Interviewer: The starting design is an antibody Fv against a bacterial response regulator receiver protein.

Target: MRILYVEDNPELRETIGMLLEGEGHEVVSCASAEEALELDAQQAFDLLVSDVSLPGLSGTDLARRLLEGDPLRWVVLCSGYDLGMYPAAWGPNVRTLLKPFDLEELEQLLGSINDAVAPPAAGA

Starting design: VH: EVQLQQSGAELVRPGSSVKISCKGSGYDFTRAVMNWVKQRPGQGLEWIGQIDPGLGYTNYNGKFKGKATLTADKSSSTAYMQLSSLTSEDSAVYFCASHYYEDEIEYYFWGQGTSVTVSS VL: DIVLTQSPASLTVSLGQRATISCRASESLLYYDNNYLHWYQQKPGQPPKLLIYRASKLESGIPARFSGSGSRTDFTLTINPVEADDVATYYCQQGYDVSLTFGGGTKLEIK

Here is the predicted structure of the unmutated complex.
């Protein structure tokens, strides 16, 4: 998948970004929702992965702006508190991941999304 | 102060349609999911569906697909539910209920209910 | 859809006694550390009122004599002591799935 990853902590951004790349994803990382909006306007992404707590616009604000433009957009929100099913009411392809999460949780979630994002069949 | 104010009671004929409203105030209407719930006289609660008023995304109980249509008007902070092809089985009280998150706190609010009576 | 089964359908208790209402879910409602089951009280002619959210958390303004317990599929609402104002119908509701469902309700009466 081509992933837009938003995390304001530079150490976490580098670490998680490298882990995602190691699993075969193309990752473009940034530190803010504002930068993410600019990147999304310039490039196509299969998945947004964003921390909720960001400087300026929150990850939830970012997600809702992208969903307004594309209701079928895949979004994973990483939160320090349990949001429950609240973000799932925003669209069919919105998921949450509670921090701290282990690598296995992340891999399982992204694997299921990757299967759902698979290229459409030719001539379908 | 959060309030959900529903439209008044409706007396309607079989086969017609009715549209009831739920006006939200005291919170960011566009950021809170609006649910609709049916309750027949002396019966339990039945979820009809929900709408995100800011994004327009809806989810319906399969039993109400084709019966209920949920919409929202952001400029008036009002959610609507239209019921079509009315029968006596649609005679009930209908509630709107809002659920939203702010500052890690969940908020749950209910409207006062709208009575719909379908009579021949 | 997740089916919620409440028991009993009606319950009669004396003032000052304990009332216990059960709700069983057809699927686990546990997500991370939270069970997404909620309890409501409804009096005639009124909308439902939230008592307990996420199985055990007391809603603001609700008396401490209301409590919730249970996990995964088996949940309990306890009212202790029961007061005259508690005459109502009680519903469990799951918020685990986007398609919300309610239990069939339990009518509480006072002797």
């Amino acid at each position: 998948m081509r992933i837009l990853y938003v995390e304001d902590n530079p150490e976490l951004r580098e670490t998680i970004g490298m882990l995602l790349e190691g699993e075969g994803h193309e990752v473009v990382s940034c530190a803010s929702a504002e930068e993410a909006l600019e990147l999304d306007a310039q490039q196509a992404f299969d998945l947004l992965v964003s921390d909720v707590s960001l400087p300026g616009l929150s990850g939830t604000d970012l997600a809702r702006r992208l969903l307004e433009g594309d209701p079928l957009r895949w979004v994973v929100l990483c939160s320090g508190y349990d949001l429950g099913m609240y973000p799932a009411a925003w669209g069919p392809n919105v998921r949450t991941l509670l921090k701290p999460f282990d690598l296995e949780e992340l891999e399982q979630l992204l694997g299921s999304i990757n299967d759902a994002v698979a290229p459409p069949a030719a001539g379908a | 102060e959060v309030q959900l104010q529903q439209s008044g009671a409706e007396l309607v004929r079989p086969g017609s349609s009715v549209k009831i409203s739920c006006k939200g105030s005291g919170y960011d209407f566009t950021r809170a999911v609006m649910n609709w719930v049916k309750q027949r006289p002396g019966q339990g609660l039945e979820w009809i569906g929900q709408i995100d008023p800011g994004l327009g995304y809806t989810n319906y109980n399969g039993k109400f697909k084709g019966k209920a249509t949920l919409t929202a008007d952001k400029s008036s902070s009002t959610a609507y539910m239209q019921l079509s092809s009315l029968t006596s089985e649609d005679s009930a009280v209908y509630f709107c209920a809002s659920h939203y998150y702010e500052d890690e706190i969940e908020y749950y609010f209910w409207g006062q209910g709208t009575s719909v009576t379908v009579s021949s | 859809d997740i089916v919620l089964t409440q028991s009993p359908a009606s319950l009669t208790v004396s003032l000052g006694q304990r009332a216990t209402i059960s709700c069983r879910a057809s699927e686990s409602l546990l997500y991370y550390d939270n069970n997404y089951l909620h309890w409501y009280q409804q009096k005639p002619g009124q909308p439902p009122k939230l008592l307990i959210y996420r199985a055990s958390k007391l809603e603001s303004g609700i008396p401490a004599r209301f409590s919730g317990s249970g996990s995964r599929t088996d949940f309990t609402l306890t009212i202790n002591p029961v007061e005259a104002d508690d005459v109502a119908t009680y519903y469990c509701q799951q918020g685990y799935d986007v398609s919300l469902t309610f239990g069939g309700g339990t009518k509480l009466e006072i002797k």

How does it sit?

Designer: Numbering each chain sequentially, heavy CDR1 and CDR2 cover target Arg64 and the stretch around Trp90. Heavy CDR3 lies against target Tyr81, Leu83 and Tyr86, while light CDR1 reaches target Asp82, Thr96 and Leu98. Every structure and change in binding here is computed, not measured.

Interviewer: What happens with heavy Y57H, light Y31R and light Y96P?

Designer: Heavy Tyr57 rests on target Ala89 through Pro92, light Tyr31 hydrogen-bonds to target Thr96, and light Tyr96 grazes target Met85. The variant is predicted to be strongly deleterious. No reliable pose emerges, so the cause is unclear.

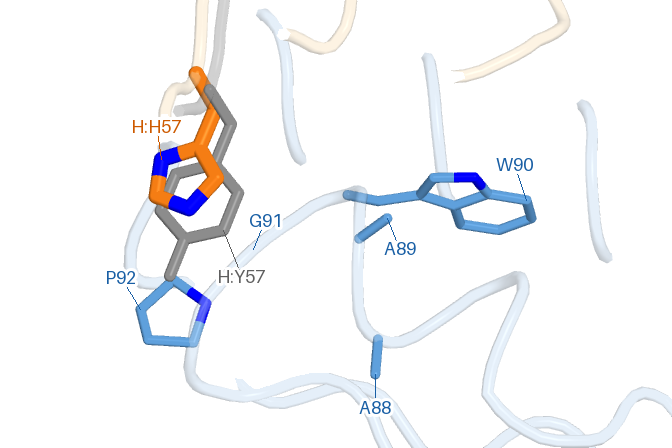
Heavy Y57H is overlaid on the earlier pose near target Ala88 through Pro92, with the old side chain gray, the new orange and target residues blue. These views use one predicted model apiece and draw its polar contacts as dashes; the text goes by what most predictions agree on, which may be fewer bonds.

Interviewer: And heavy Y100N, heavy E104D and light D97L?

Designer: Only heavy Glu104 has a steady partner, target Tyr81. Predicted affinity decreases sharply. The placement is uncertain, though the shorter aspartate might reach that ring poorly.

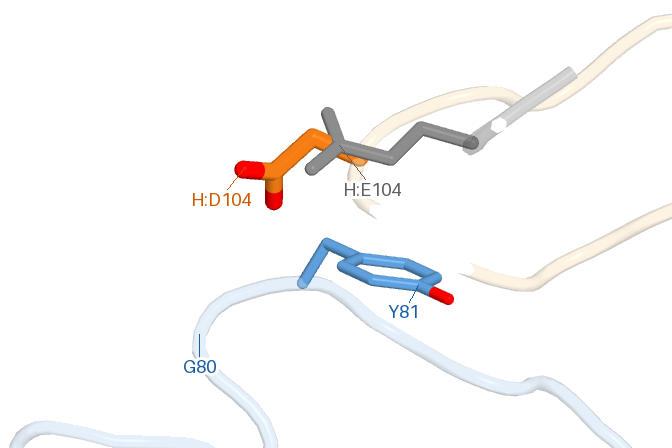
Heavy E104D appears beside target Gly80 and Tyr81.

Interviewer: What about heavy R31K, P53N and Y100F?

Designer: Heavy Arg31 pairs with target Asp61 and bonds through its backbone to target Tyr86, but crowds the likewise positive target Arg64. The other two lack steady contacts. Predicted affinity increases, and this becomes the working design. Heavy Lys31 keeps both bonds without the crowding, plausibly easing repulsion. Heavy Phe100 brushes target Tyr86, heavy His99 now presses against it, and heavy Tyr101 bonds to the target Leu83 backbone, so credit may be shared.

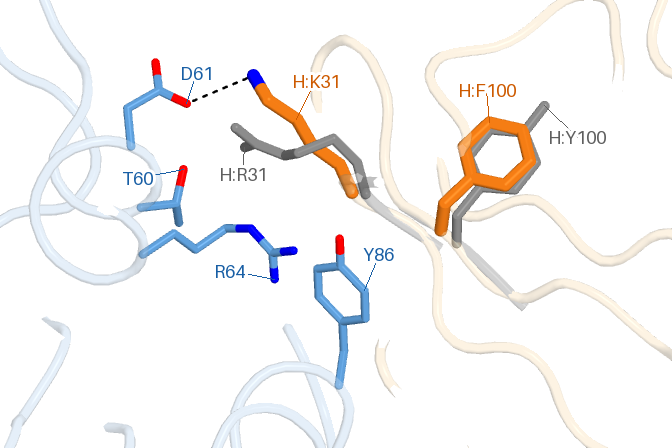
Heavy R31K and Y100F are shown with target Asp61, Arg64 and Tyr86.

Interviewer: How about heavy D52S, heavy H99L and light L100V?

Designer: Heavy Asp52 forms a salt bridge with target Arg64, heavy His99 meets target Tyr86, and light Leu100 has no regular partner. The predicted effect is strongly deleterious. The binder shifts, none of the new residues holds a contact, and heavy Lys31 loses target Asp61. Losing several anchors together may explain it.

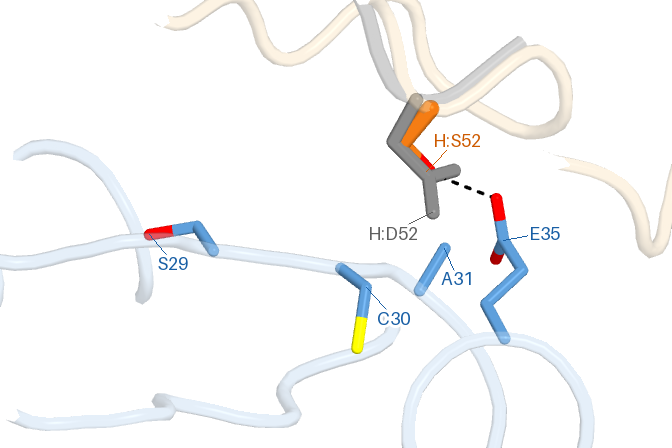
Heavy D52S is shown near target Ser29, Cys30, Ala31 and Glu35, with the old binder overlaid on the new pose.

Interviewer: Suppose heavy D52S and H99L come with light Y31L instead?

Designer: Alongside the contacts to target Arg64 and Tyr86, this involves light Tyr31's bond to target Thr96. Predicted affinity again decreases greatly, with no dependable structure to show why.

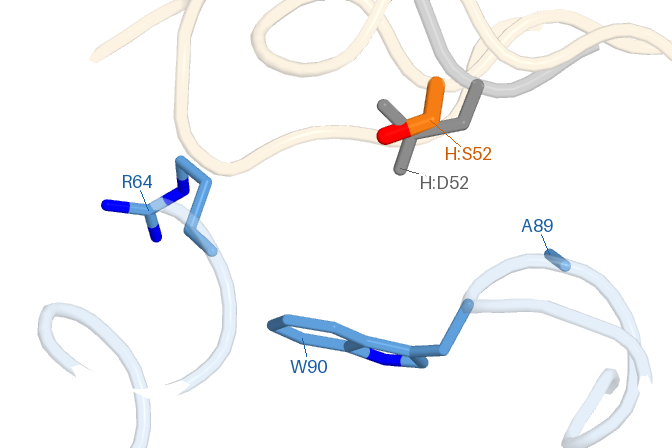
Heavy D52S is drawn with target Arg64, Ala89 and Trp90.

Interviewer: What of heavy K31E, heavy Y57L and light Y32Q?

Designer: Heavy Lys31 pairs with target Asp61, heavy Tyr57 covers the target Trp90 region, and light Tyr32 bonds to target Leu98 and Glu105. This is predicted to be highly deleterious. The pose is unresolved, but an acid facing Asp61 and the removal of two rings could both contribute.

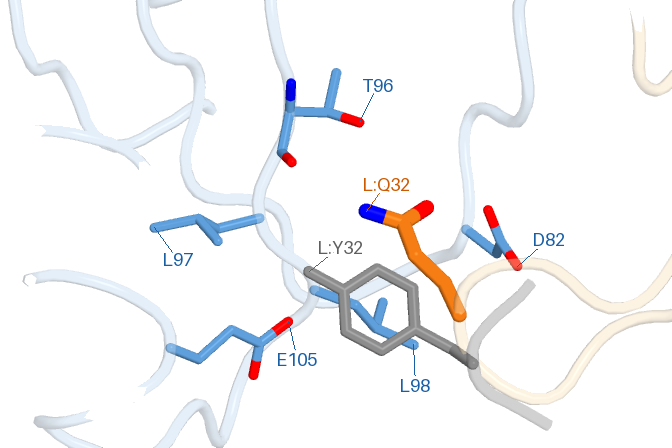
Light Y32Q is overlaid on the earlier pose near target Thr96, Leu98 and Glu105.

Interviewer: And heavy L55E with light Y32R and Y36H?

Designer: Heavy Leu55 nestles among target Arg64, Leu67, Glu68 and Trp90. Light Tyr32 holds target Leu98 and Glu105, and light Tyr36 holds target Asp82 and Gly84. Modelled affinity decreases steeply. No clear placement results; burying a charge in that partly hydrophobic pocket is one possible cost.

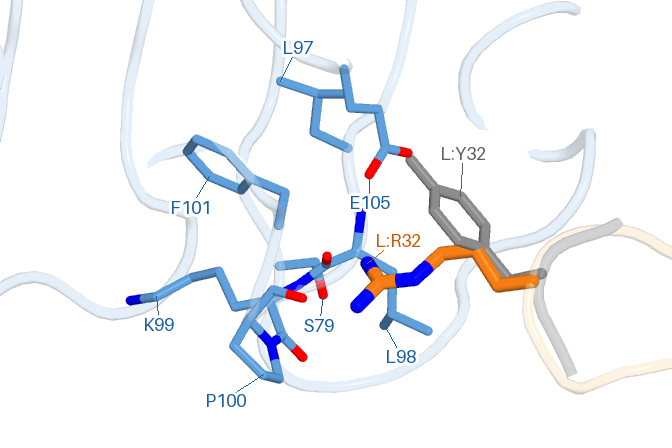
Light Y32R is laid onto the earlier pose beside target Leu98, Phe101 and Glu105.

Interviewer: Where do heavy G54L, heavy Y57F and light Y96I lead?

Designer: Heavy Gly54 skims target Arg64, heavy Tyr57 covers target Ala89 through Pro92, and light Tyr96 grazes target Met85. The variant is predicted to be about neutral, so the working design stays. Heavy Phe57 keeps the same partners, suggesting the ring matters more than the hydroxyl. Heavy Leu54 adds packing against target Arg64 and Glu68, perhaps offset by losing the bridge to target Asp61 and packing against Glu105.

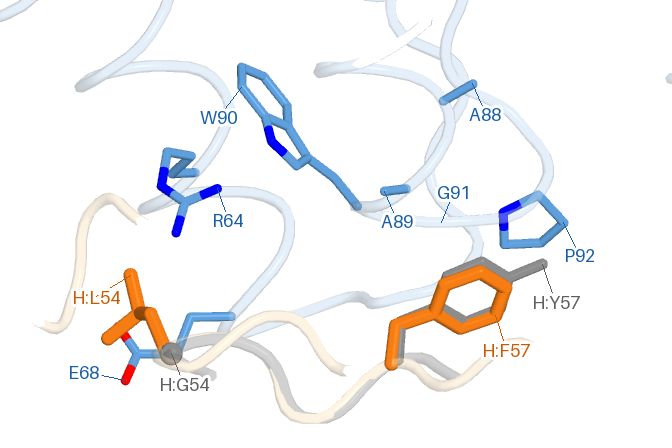
Heavy Y57F and G54L appear with target Arg64, Glu68 and Ala88 through Pro92.

Interviewer: What about heavy G54Y, heavy E104F and light G95R?

Designer: Heavy Gly54 and light Gly95 just reach target Arg64 and Met85 respectively, while heavy Glu104 leans on target Tyr81. Predicted affinity decreases. Heavy Tyr54 gains a hydrogen bond to target Glu68, heavy Phe104 keeps Tyr81, and light Arg95 remains marginal. The same Asp61 and Glu105 contacts disappear as in the neutral variant, so they do not explain the difference.

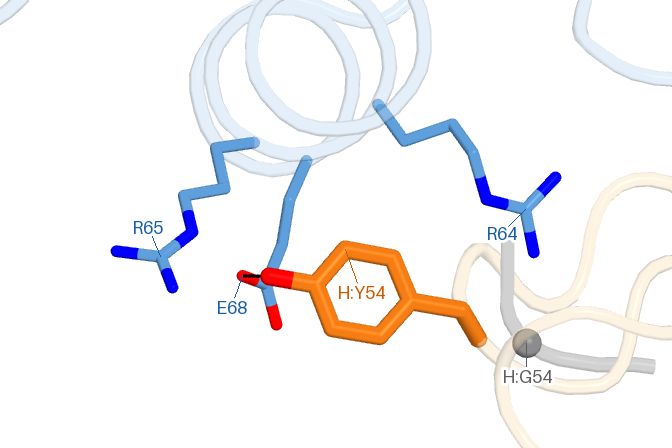
Heavy G54Y is shown beside target Arg64, Arg65 and Glu68.

Interviewer: And heavy T30E, D52W and Y57L?

Designer: Heavy Thr30's backbone and heavy Asp52 both engage target Arg64, and heavy Tyr57 lies over target Trp90. A large decrease in affinity is predicted. The geometry is uncertain, but tryptophan may be too bulky here, and leucine lacks tyrosine's flat face.

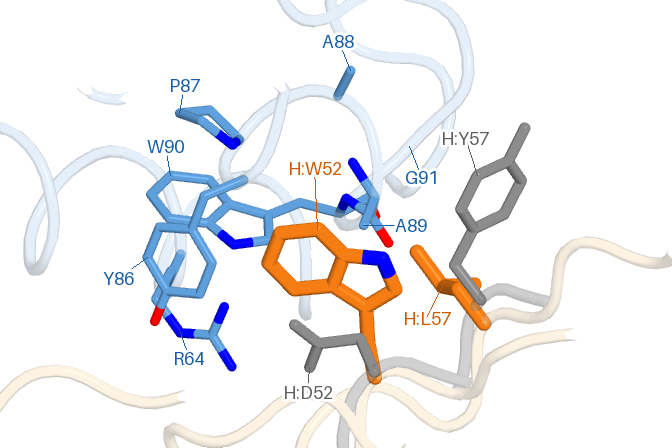
Heavy Y57L and D52W are overlaid on the earlier pose near target Arg64, Ala89 and Trp90.

Interviewer: How do heavy H99L, heavy I105V and light Y31K fare?

Designer: Heavy His99 meets target Tyr86, heavy Ile105 has no lasting contact, and light Tyr31 bonds to target Thr96. The set is predicted to be beneficial and joins the working design. Heavy Leu99 only brushes Tyr86, the other two new residues have no steady partners, and light-chain bonds to target Glu105 and Gly84 vanish. The contacts do not explain the gain, but heavy H99L is evidently tolerated in this company.

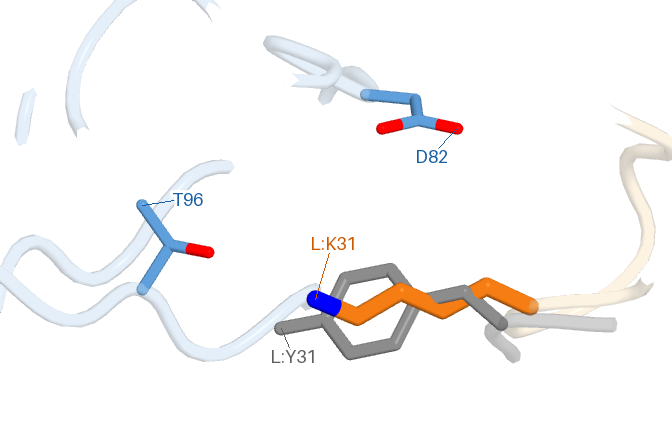
Light Y31K appears with target Asp82 and Thr96.

Interviewer: What follows from heavy V33I, heavy D52S and light D97T?

Designer: Heavy Val33 touches target Tyr86 and Ala89, heavy Asp52 pairs with target Arg64, and light Asp97 grazes target Met85. The combination is predicted to be deleterious. Heavy Ile33 keeps its partners, and heavy Ser52 settles against target Trp90. Target Arg64 loses its salt bridge and its bond to heavy Thr30 while heavy Lys31 draws close, possibly adding repulsion.

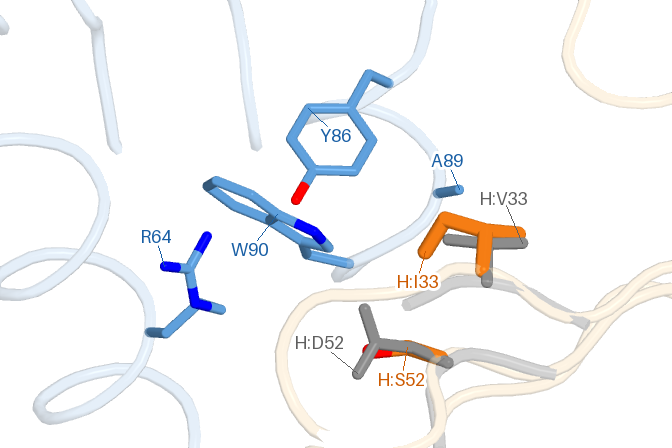
Heavy V33I and D52S are drawn with target Arg64, Tyr86, Ala89 and Trp90.

Interviewer: And heavy D52S with light K57N and G95D?

Designer: Heavy Asp52 bridges to target Arg64, light Lys57 has no steady partner, and light Gly95 skims target Met85. Predicted affinity increases, and all three edits are carried forward. Heavy Ser52 again meets target Trp90, while the light edits add no contacts. Both the Arg64 and Asp61 salt bridges go, as does heavy Thr30's bond, leaving the benefit unexplained. The outcome with serine seems to depend on its companion edits.

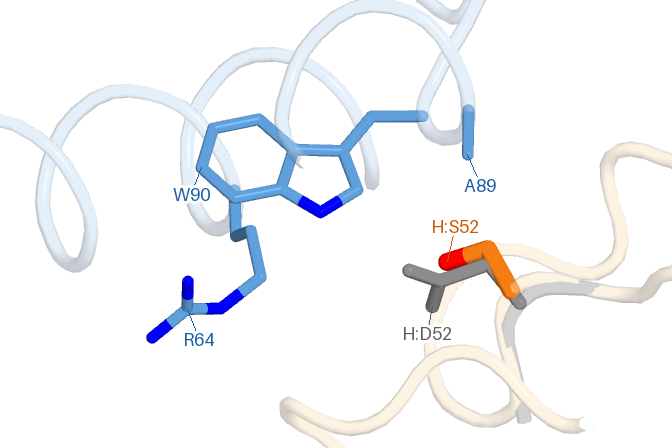
Heavy D52S is shown among target Arg64, Ala89 and Trp90.

Interviewer: What about heavy L55S, heavy Y57N and light Y32A?

Designer: Heavy Leu55 and Tyr57 both lie against target Trp90 and its neighbours, while light Tyr32 covers target Leu98 and bonds to the target Thr96 backbone. This is predicted to be severely deleterious. No trustworthy pose remains, probably because the smaller side chains give up so much packing surface.

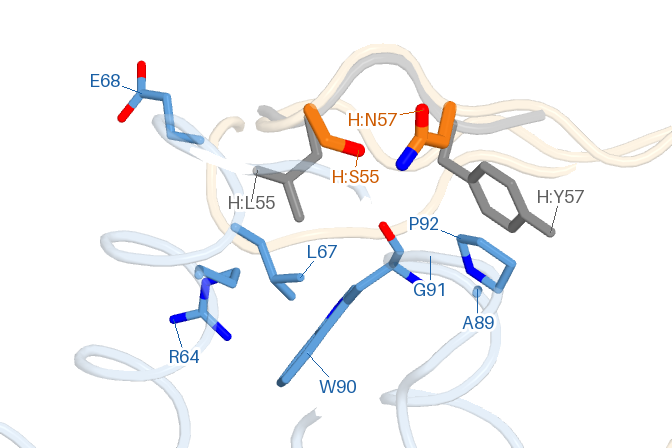
Heavy Y57N and L55S are overlaid on the earlier pose near target Arg64, Leu67, Glu68 and Trp90.

Interviewer: Which design comes out best, and what does this target want?

Designer: It carries heavy R31K, D52S, P53N, H99L, Y100F and I105V with light Y31K, K57N and G95D. Its predicted binding is far better than the start's, and its interface is confidently modelled.

Final design: VH: EVQLQQSGAELVRPGSSVKISCKGSGYDFTKAVMNWVKQRPGQGLEWIGQISNGLGYTNYNGKFKGKATLTADKSSSTAYMQLSSLTSEDSAVYFCASLFYEDEVEYYFWGQGTSVTVSS VL: DIVLTQSPASLTVSLGQRATISCRASESLLKYDNNYLHWYQQKPGQPPKLLIYRASNLESGIPARFSGSGSRTDFTLTINPVEADDVATYYCQQDYDVSLTFGGGTKLEIK

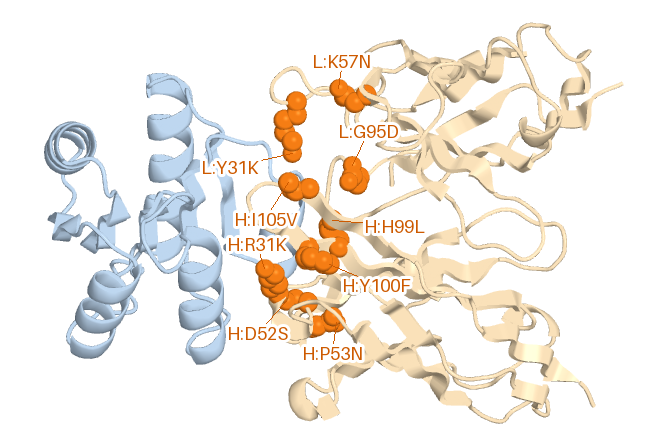
The whole complex shows the target in pale blue, the binder in pale orange and the changed side chains as orange spheres.

Designer: The predictions favor hydrophobic packing around target Trp90, with leucine at heavy 55 and tyrosine or phenylalanine at heavy 57. Heavy Val33, Leu99 and the unedited Tyr101 gather around target Tyr86. Light Asn34, Tyr36 and Arg54 give target Asp82 polar partners, and light Tyr32 covers target Leu98. Lysine suits heavy 31, and heavy Lys74 pairs with target Glu68, although the salt bridges to target Asp61 and Arg64 appear dispensable in some settings.

The predictions discourage polar replacements for heavy Leu55 and losing the large ring at heavy 57 or light 32, while extra bulk at heavy 54 shows no net gain. Because every edit comes in a group, these preferences apply most safely to combinations.